Designing a minibinder against CbpM

A glutamate on a helix of CbpM, a chaperone modulatory protein from Pseudomonadota, met the starting binder in two ways, pairing its charge with an arginine and resting its side chain against an alanine. The binder was a 78-residue helical miniprotein. All structures and binding outcomes here were predicted by computer, and none came from an experiment.

Target sequence: MASQLRITVCSNDICQRVQISEQDLIDIVSLGIIEPQDRQASEWQFDDAVLAEIARATRLRRDLEINWEGVALALELLDEVQALRRENHALLRRLKRFEA

Starting binder sequence: SSMSEELVREIEKVIDEVVRALEKSSGISSEKRERIASALNPIRKVLRKLKEYGEPDESILKILLRHAKMLKKKAESS

Co-folded model of the target and the binder:
Amino acid sequence: MASQLRITVCSNDICQRVQISEQDLIDIVSLGIIEPQDRQASEWQFDDAVLAEIARATRLRRDLEINWEGVALALELLDEVQALRRENHALLRRLKRFEA
Amino acid sequence: SSMSEELVREIEKVIDEVVRALEKSSGISSEKRERIASALNPIRKVLRKLKEYGEPDESILKILLRHAKMLKKKAESS
């Protein structure tokens, strides 16, 4: 099953399809916004799902007029907000069971 | 001092260390210097907001600290 077609894209293909430079891709990987299948490989391969992640990151960069470092921070803060919301919801459900 | 006050001070200390590393470095390109300096601005803004609200969440402060330390490593590694 683990076909190459399930599905990797190389750095050059990503840059062409998302319209970013090779340096942009290096920055995005070094900041942990996306991760190649083998970070140590001489040529990176990525799961094709990263195309959507890069598009989102690129849109944040453009819309907020921030650099990649700022995008990495924003994404991590958004993830933490969602984690805190899930925790808050779980705590409220526990309190409702106690009060009921 | 509370843990939150300690984290705020540490973040401010690391930000100062990044600025000083950029001023001292002769090997960092002008482009890299500006990128690192510009990346401090979002950290400063979020920290300022958190201080205005009092008792900021430690998990958010730890995220800011991690990003400030990342910028410090970048400033020292060219």

That glutamate was the target's Glu69. From the binder's second helix, Ala39 lay against it, while Arg35 formed salt bridges with target Glu69 and Asp27 and a backbone hydrogen bond with target Asn67. On the binder's third helix, Ile60, Ile63 and Leu64 together covered target Leu73, Glu76, Leu77 and Glu80. Binder Ser59 hydrogen bonded to target Glu80, binder Arg66 and His67 engaged target Glu76, and binder Met70 rested on target Leu31. Each variant carried substitutions in the binder and was compared with the template, meaning the best design up to that point.

Changing isoleucine 43 to tryptophan was predicted to destabilize the complex. The isoleucine, on the second helix, had only grazed target Leu73, and with tryptophan no reliable binding arrangement emerged. The rigid double ring may have been too bulky for the space between the helices.

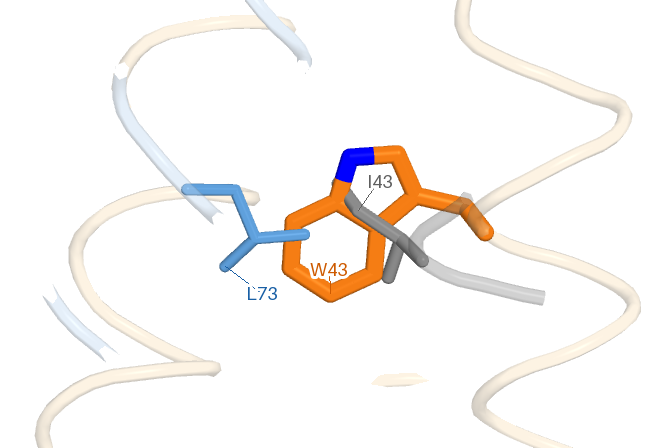
Isoleucine 43 to tryptophan near target Leu73, overlaid on the earlier design's pose, with the old side chain gray, the new one orange and target residues blue. Here and below, any dashes link polar atoms that lie close in one sampled model; the text follows the consensus of the predictions, so the two can differ.

Aspartate 57 to isoleucine left predicted stability about the same. This loop residue had brushed target Leu84, but the isoleucine found no lasting partner, and binder Ile60 lost its packing against target Leu77. A greasier side chain apparently offered little at this edge, and the template stayed as it was.

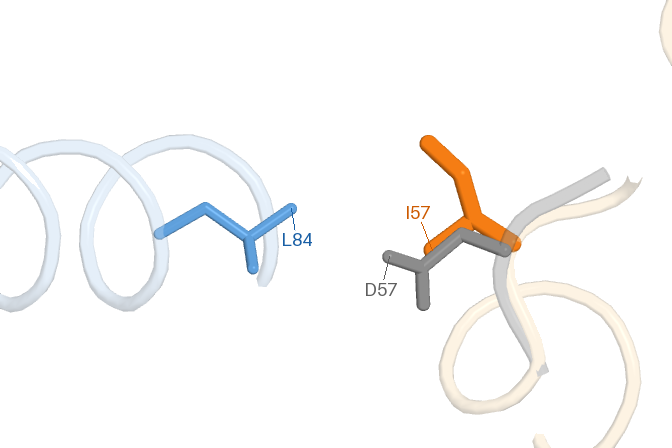
Aspartate 57 to isoleucine, with target Leu84.

The substitution of proline 42 to phenylalanine was predicted to stabilize the complex. Proline, in the second helix, had hardly reached target Gly70 and Leu73, whereas the ring settled against these and against target Ile66 and Ala74. Binder Ser59 also gained packing with target Glu80. Glycine and alanine leave a shallow hollow on a helix, which the ring probably filled, and removing a proline may also have steadied the binder's own helix. This variant became the template.

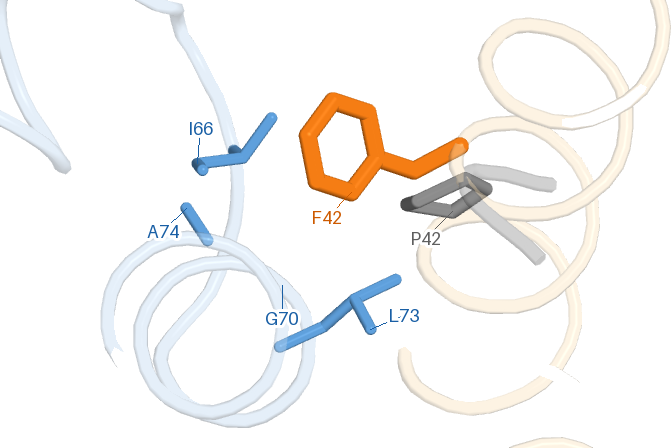
Proline 42 to phenylalanine, with target Ile66, Gly70, Leu73 and Ala74.

Arginine 35 to asparagine, together with leucine 64 to tryptophan, was predicted to destabilize the complex greatly. No dependable pose remained. Asparagine is too short and lacks the charge to replace arginine at target Asp27 and Glu69, while tryptophan may have crowded target Leu73, where the leucine had sat. Either could have been responsible.

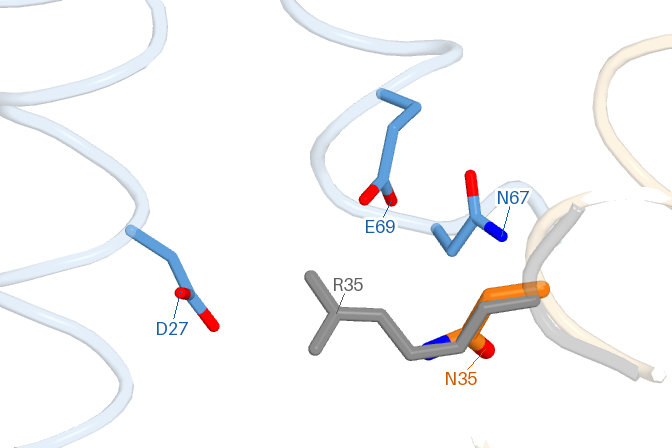
Arginine 35 to asparagine, overlaid on the earlier design's pose, with target Asp27, Asn67 and Glu69.

Arginine 35 to alanine, on its own, was also predicted to be strongly destabilizing. The backbone hydrogen bond with target Asn67 survived, but the salt bridges disappeared, and binder Phe42 slipped off target Ile66. This pointed to the long, positively charged side chain as the valuable part of the residue.

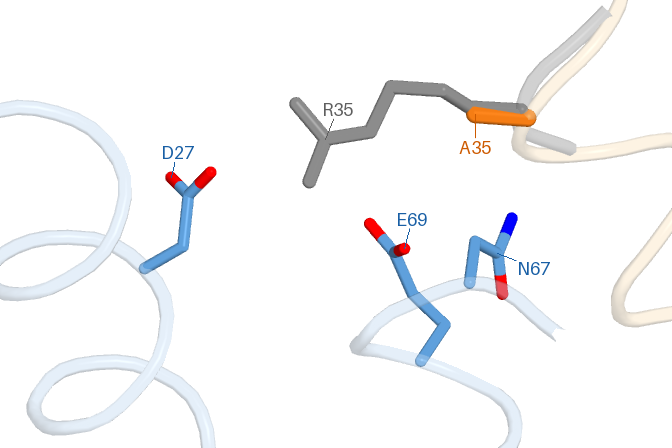
Arginine 35 to alanine, with target Asp27, Asn67 and Glu69.

Combining isoleucine 60 to histidine with arginine 66 to histidine brought a large predicted destabilization. The binder could no longer be placed with confidence. Its Ile60 had lain against target Leu77 and Glu80, and its Arg66 had formed a salt bridge with target Glu76. Histidine is more polar than the former and usually lacks the charge of the latter, so both changes plausibly cost something.

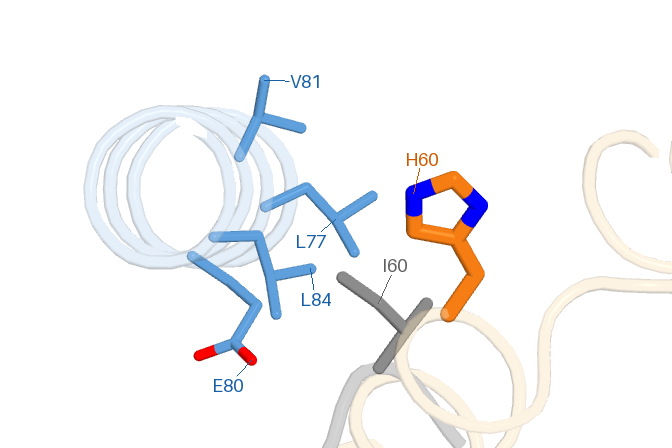
Isoleucine 60 to histidine, with target Leu77, Glu80, Val81 and Leu84.

Phenylalanine 42 to leucine, paired with aspartate 57 to isoleucine, was predicted to destabilize the complex. Leucine kept hold of target Gly70 and Leu73 but gave up Ile66 and Ala74, while binder residue 57 still only skimmed target Leu84. Since the loop substitution had been neutral on the earlier template, the smaller side chain at 42 was the likelier cause.

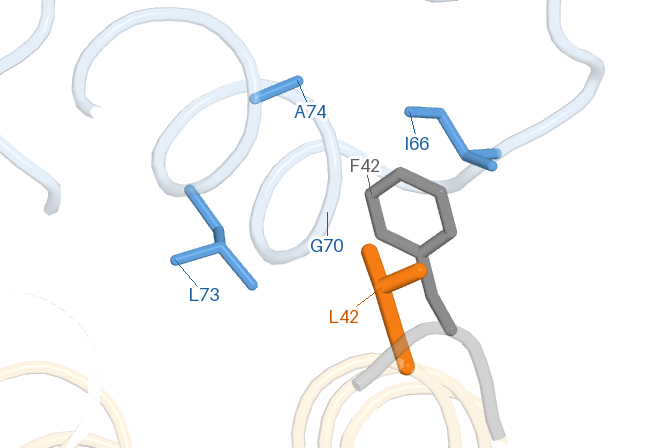
Phenylalanine 42 to leucine, with target Ile66, Gly70, Leu73 and Ala74.

With phenylalanine 42 to tyrosine and methionine 70 to histidine, predicted stability was essentially unchanged. The tyrosine lay against target Ile66, Asn67 and Gly70 and hydrogen bonded to the Asn67 backbone, but left Leu73 and Ala74. The histidine kept only a faint touch on target Leu31. Elsewhere, binder Val46 gained packing with target Leu77, and binder Leu64 lost it with target Leu73. Gains and losses may have cancelled, and the template was kept.

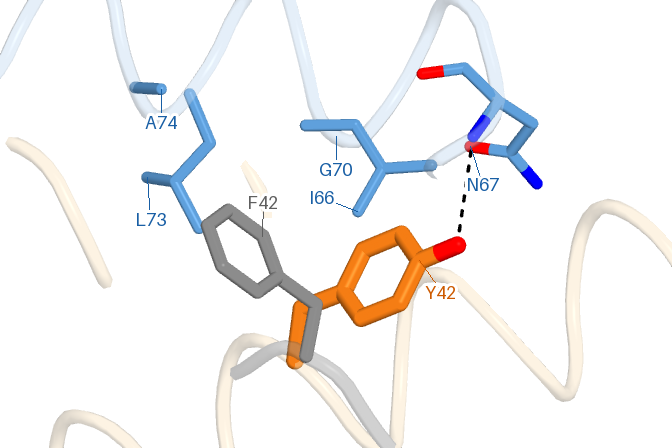
Phenylalanine 42 to tyrosine, with target Ile66, Asn67, Gly70, Leu73 and Ala74.

A variant carrying arginine 35 to histidine and isoleucine 63 to arginine was predicted to destabilize the complex severely. It had no trustworthy pose. The change at 35 removed the charge facing target Asp27 and Glu69. The change at 63 put a long, charged side chain where isoleucine had fitted against target Glu76, Leu77 and Glu80, and those glutamates evidently did not rescue the pair.

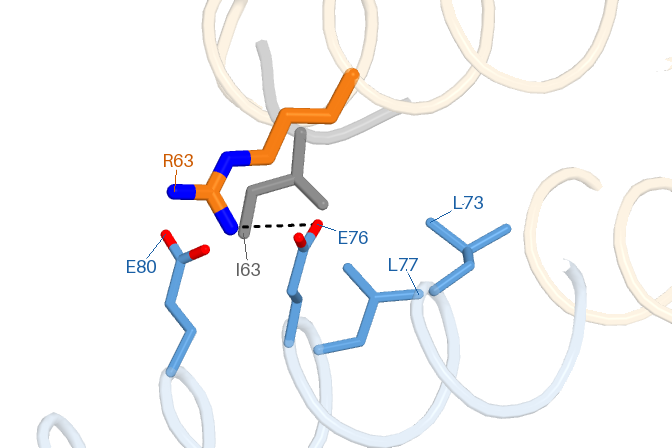
Isoleucine 63 to arginine, with target Leu73, Glu76, Leu77 and Glu80.

Lysine 24 to serine and lysine 74 to methionine were together predicted to stabilize the complex. Binder residue 24, in the first helix, had no steady contact before or after. On the third helix, Lys74 had scarcely met target Glu69, whereas methionine packed against it, presumably along the glutamate's nonpolar stem. That was a plausible source of the gain, although neither substitution was tested alone. Both entered the template.

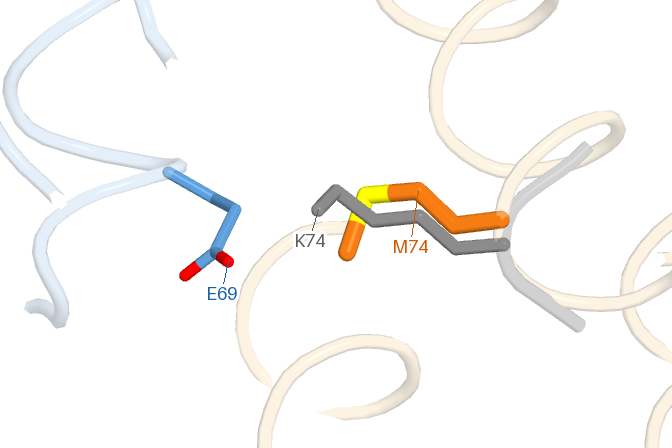
Lysine 74 to methionine, with target Glu69.

For lysine 49 to proline, the prediction was a sharp destabilization. Neither residue made steady contact with the target, yet binder Ile60 lost the packing against target Leu84 that it had in the template. Proline cannot donate a backbone hydrogen bond, so it may have distorted the second helix and shifted the neighboring one.

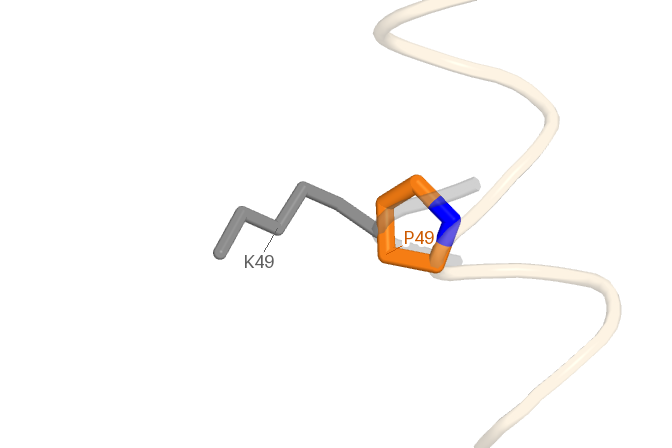
Lysine 49 to proline, with no target residue near enough to be drawn.

Arginine 35 to methionine plus arginine 66 to glutamine was predicted to destabilize the complex heavily. No convincing pose was found. Both replacements are fairly long but neutral, so neither could keep the salt bridges to target Asp27, Glu69 and Glu76. Length without charge seemed a poor match for these acidic residues.

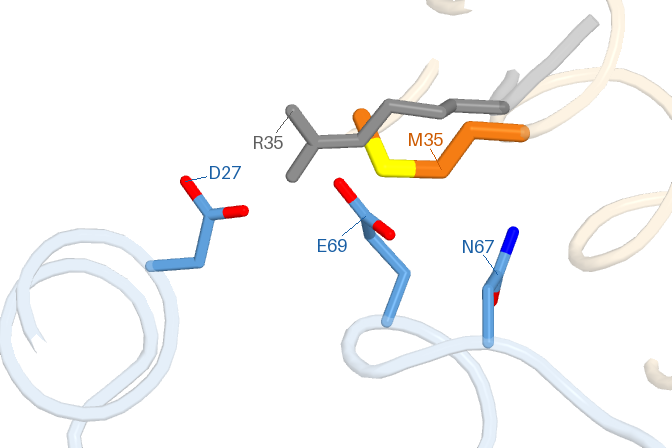
Arginine 35 to methionine, with target Asp27, Asn67 and Glu69.

Valine 46 to isoleucine made no real difference to predicted stability. The valine, on the second helix, had just reached target Leu77, and the longer isoleucine packed against target Leu73 and Leu77. The contacts did not explain why this brought no benefit, and the substitution was not carried forward.

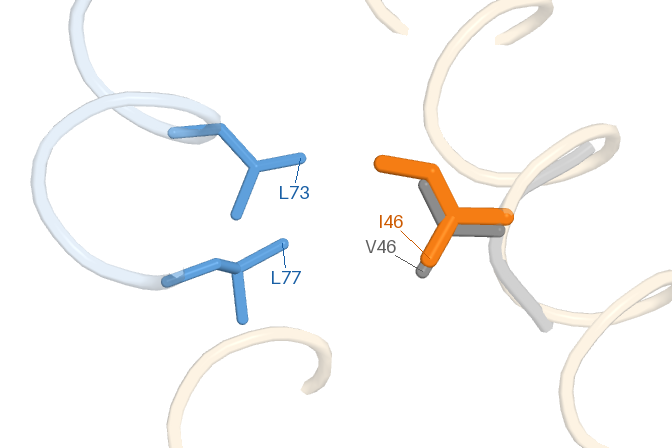
Valine 46 to isoleucine, with target Leu73 and Leu77.

Isoleucine 43 to leucine, made alongside isoleucine 60 to threonine, was predicted to destabilize the complex. Leucine sat more closely against target Leu73, but threonine kept only glancing contact with target Leu77, Glu80 and Leu84, and binder Ser59 stopped packing against Glu80. The smaller, more polar residue at 60 probably outweighed any benefit at 43.

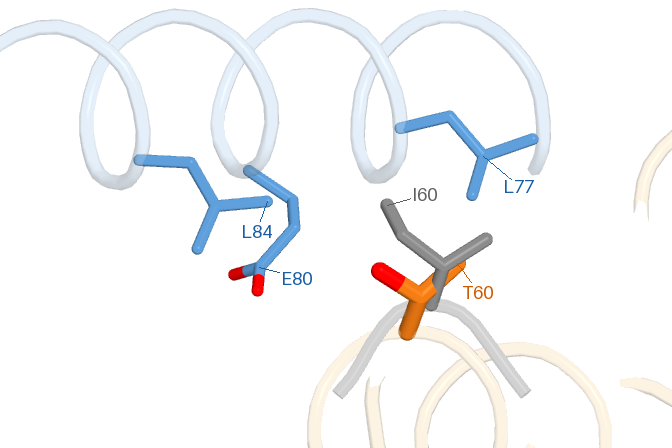
Isoleucine 60 to threonine, with target Leu77, Glu80 and Leu84.

A large predicted destabilization followed isoleucine 63 to lysine with leucine 71 to arginine. The binder's placement became uncertain. Its Ile63 had been well packed, while its Leu71, farther along the third helix, had only brushed target Glu69. Adding positive charge near glutamates might look attractive, but it probably could not make up for the lost nonpolar fit.

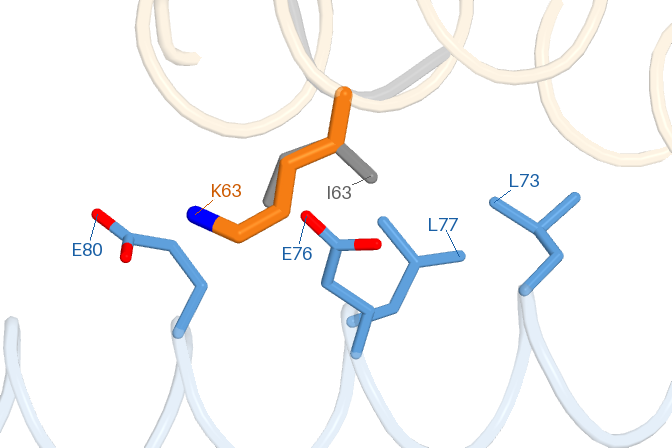
Isoleucine 63 to lysine, overlaid on the earlier design's pose, with target Leu73, Glu76, Leu77 and Glu80.

Valine 46 to tyrosine and isoleucine 60 to tyrosine were jointly predicted to destabilize the complex by a wide margin. Again no credible pose appeared. Both original side chains had faced target Leu77, the valine loosely and the isoleucine closely, so two large rings may have competed for the same space.

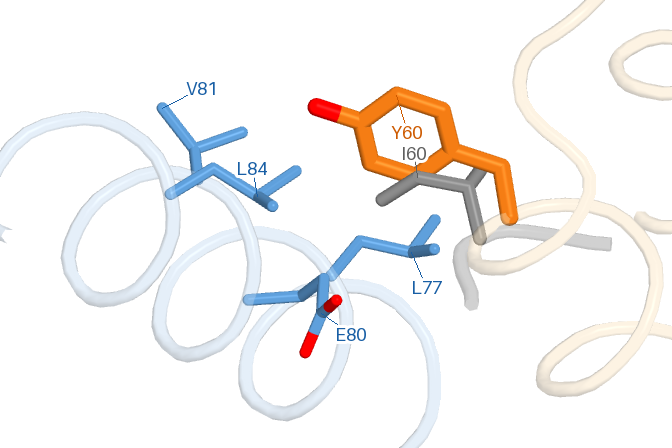
Isoleucine 60 to tyrosine, with target Leu77, Glu80, Val81 and Leu84.

Isoleucine 63 to leucine was predicted to destabilize the complex drastically. The snug fit against target Glu76, Leu77 and Glu80 gave way to an unreliable pose. These isomers differ in where the side chain branches, which suggested that shape mattered here beyond hydrophobicity, although without a pose the cause remained uncertain.

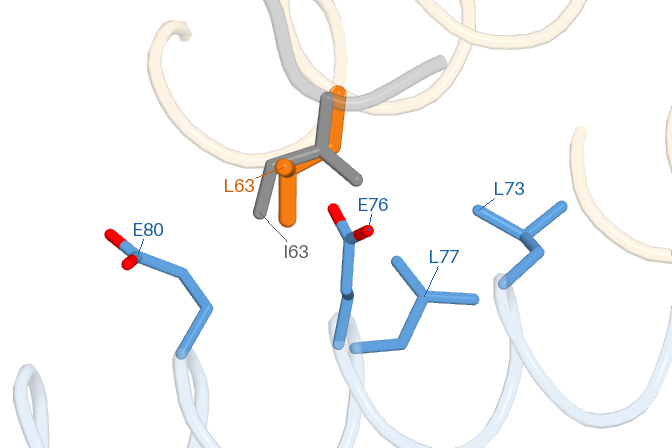
Isoleucine 63 to leucine, with target Leu73, Glu76, Leu77 and Glu80.

Glycine 27 to serine, combined with isoleucine 43 to methionine, was predicted to stabilize the complex. Binder residue 27, in a loop, made no steady contact in either form. Methionine packed against target Leu73, which isoleucine had only grazed, perhaps because a flexible, unbranched chain could adapt where tryptophan could not. The serine may also have contributed, and both substitutions were kept.

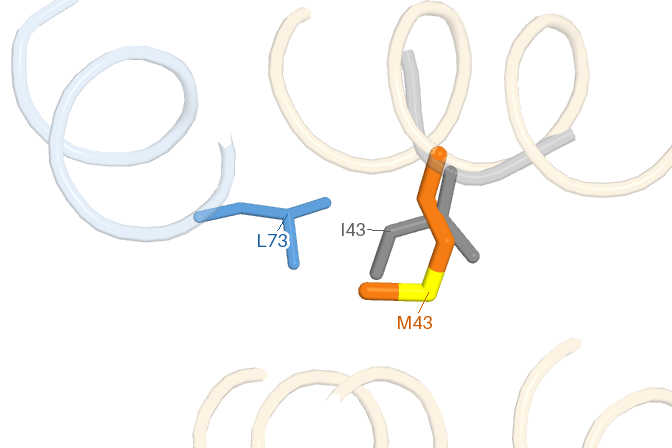
Isoleucine 43 to methionine, with target Leu73.

That variant was the best overall, with a confidently modelled interface and far greater predicted stability than the starting complex. It carried Ser24, Ser27, Phe42, Met43 and Met74.

Final binder sequence: SSMSEELVREIEKVIDEVVRALESSSSISSEKRERIASALNFMRKVLRKLKEYGEPDESILKILLRHAKMLKKMAESS

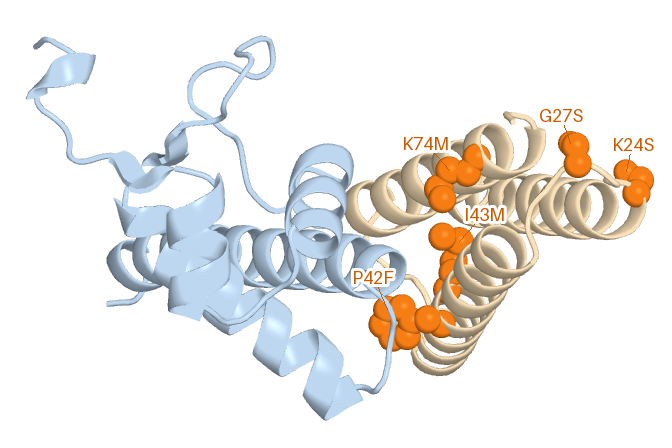
The whole final complex, with the target pale blue, the binder pale orange and side chains that differ from the start as orange spheres.

The predictions favored a binder that covered CbpM's nonpolar strip and placed arginines at the acidic residues beside it. Binder Arg35, reaching target Asp27 and Glu69, and binder Ile63, against target Glu76, Leu77 and Glu80, had the clearest support, since a single substitution at either was very costly. An aromatic ring was favored at binder position 42, over target Gly70. Isoleucine at binder position 60 and arginine at 66 looked worth keeping, though they were only changed in pairs. Methionines at binder positions 43 and 74 appeared to suit target Leu73 and Glu69, with the same caveat.

The predictions argued against removing the charge at binder position 35, putting tryptophan at 43, crowding target Leu77 with large rings, trading the binder's packed isoleucines for polar or charged residues, and placing proline within its second helix. Extra hydrophobic bulk at binder positions 46 and 57 brought no predicted gain, so added grease appeared useful only where its shape matched the target.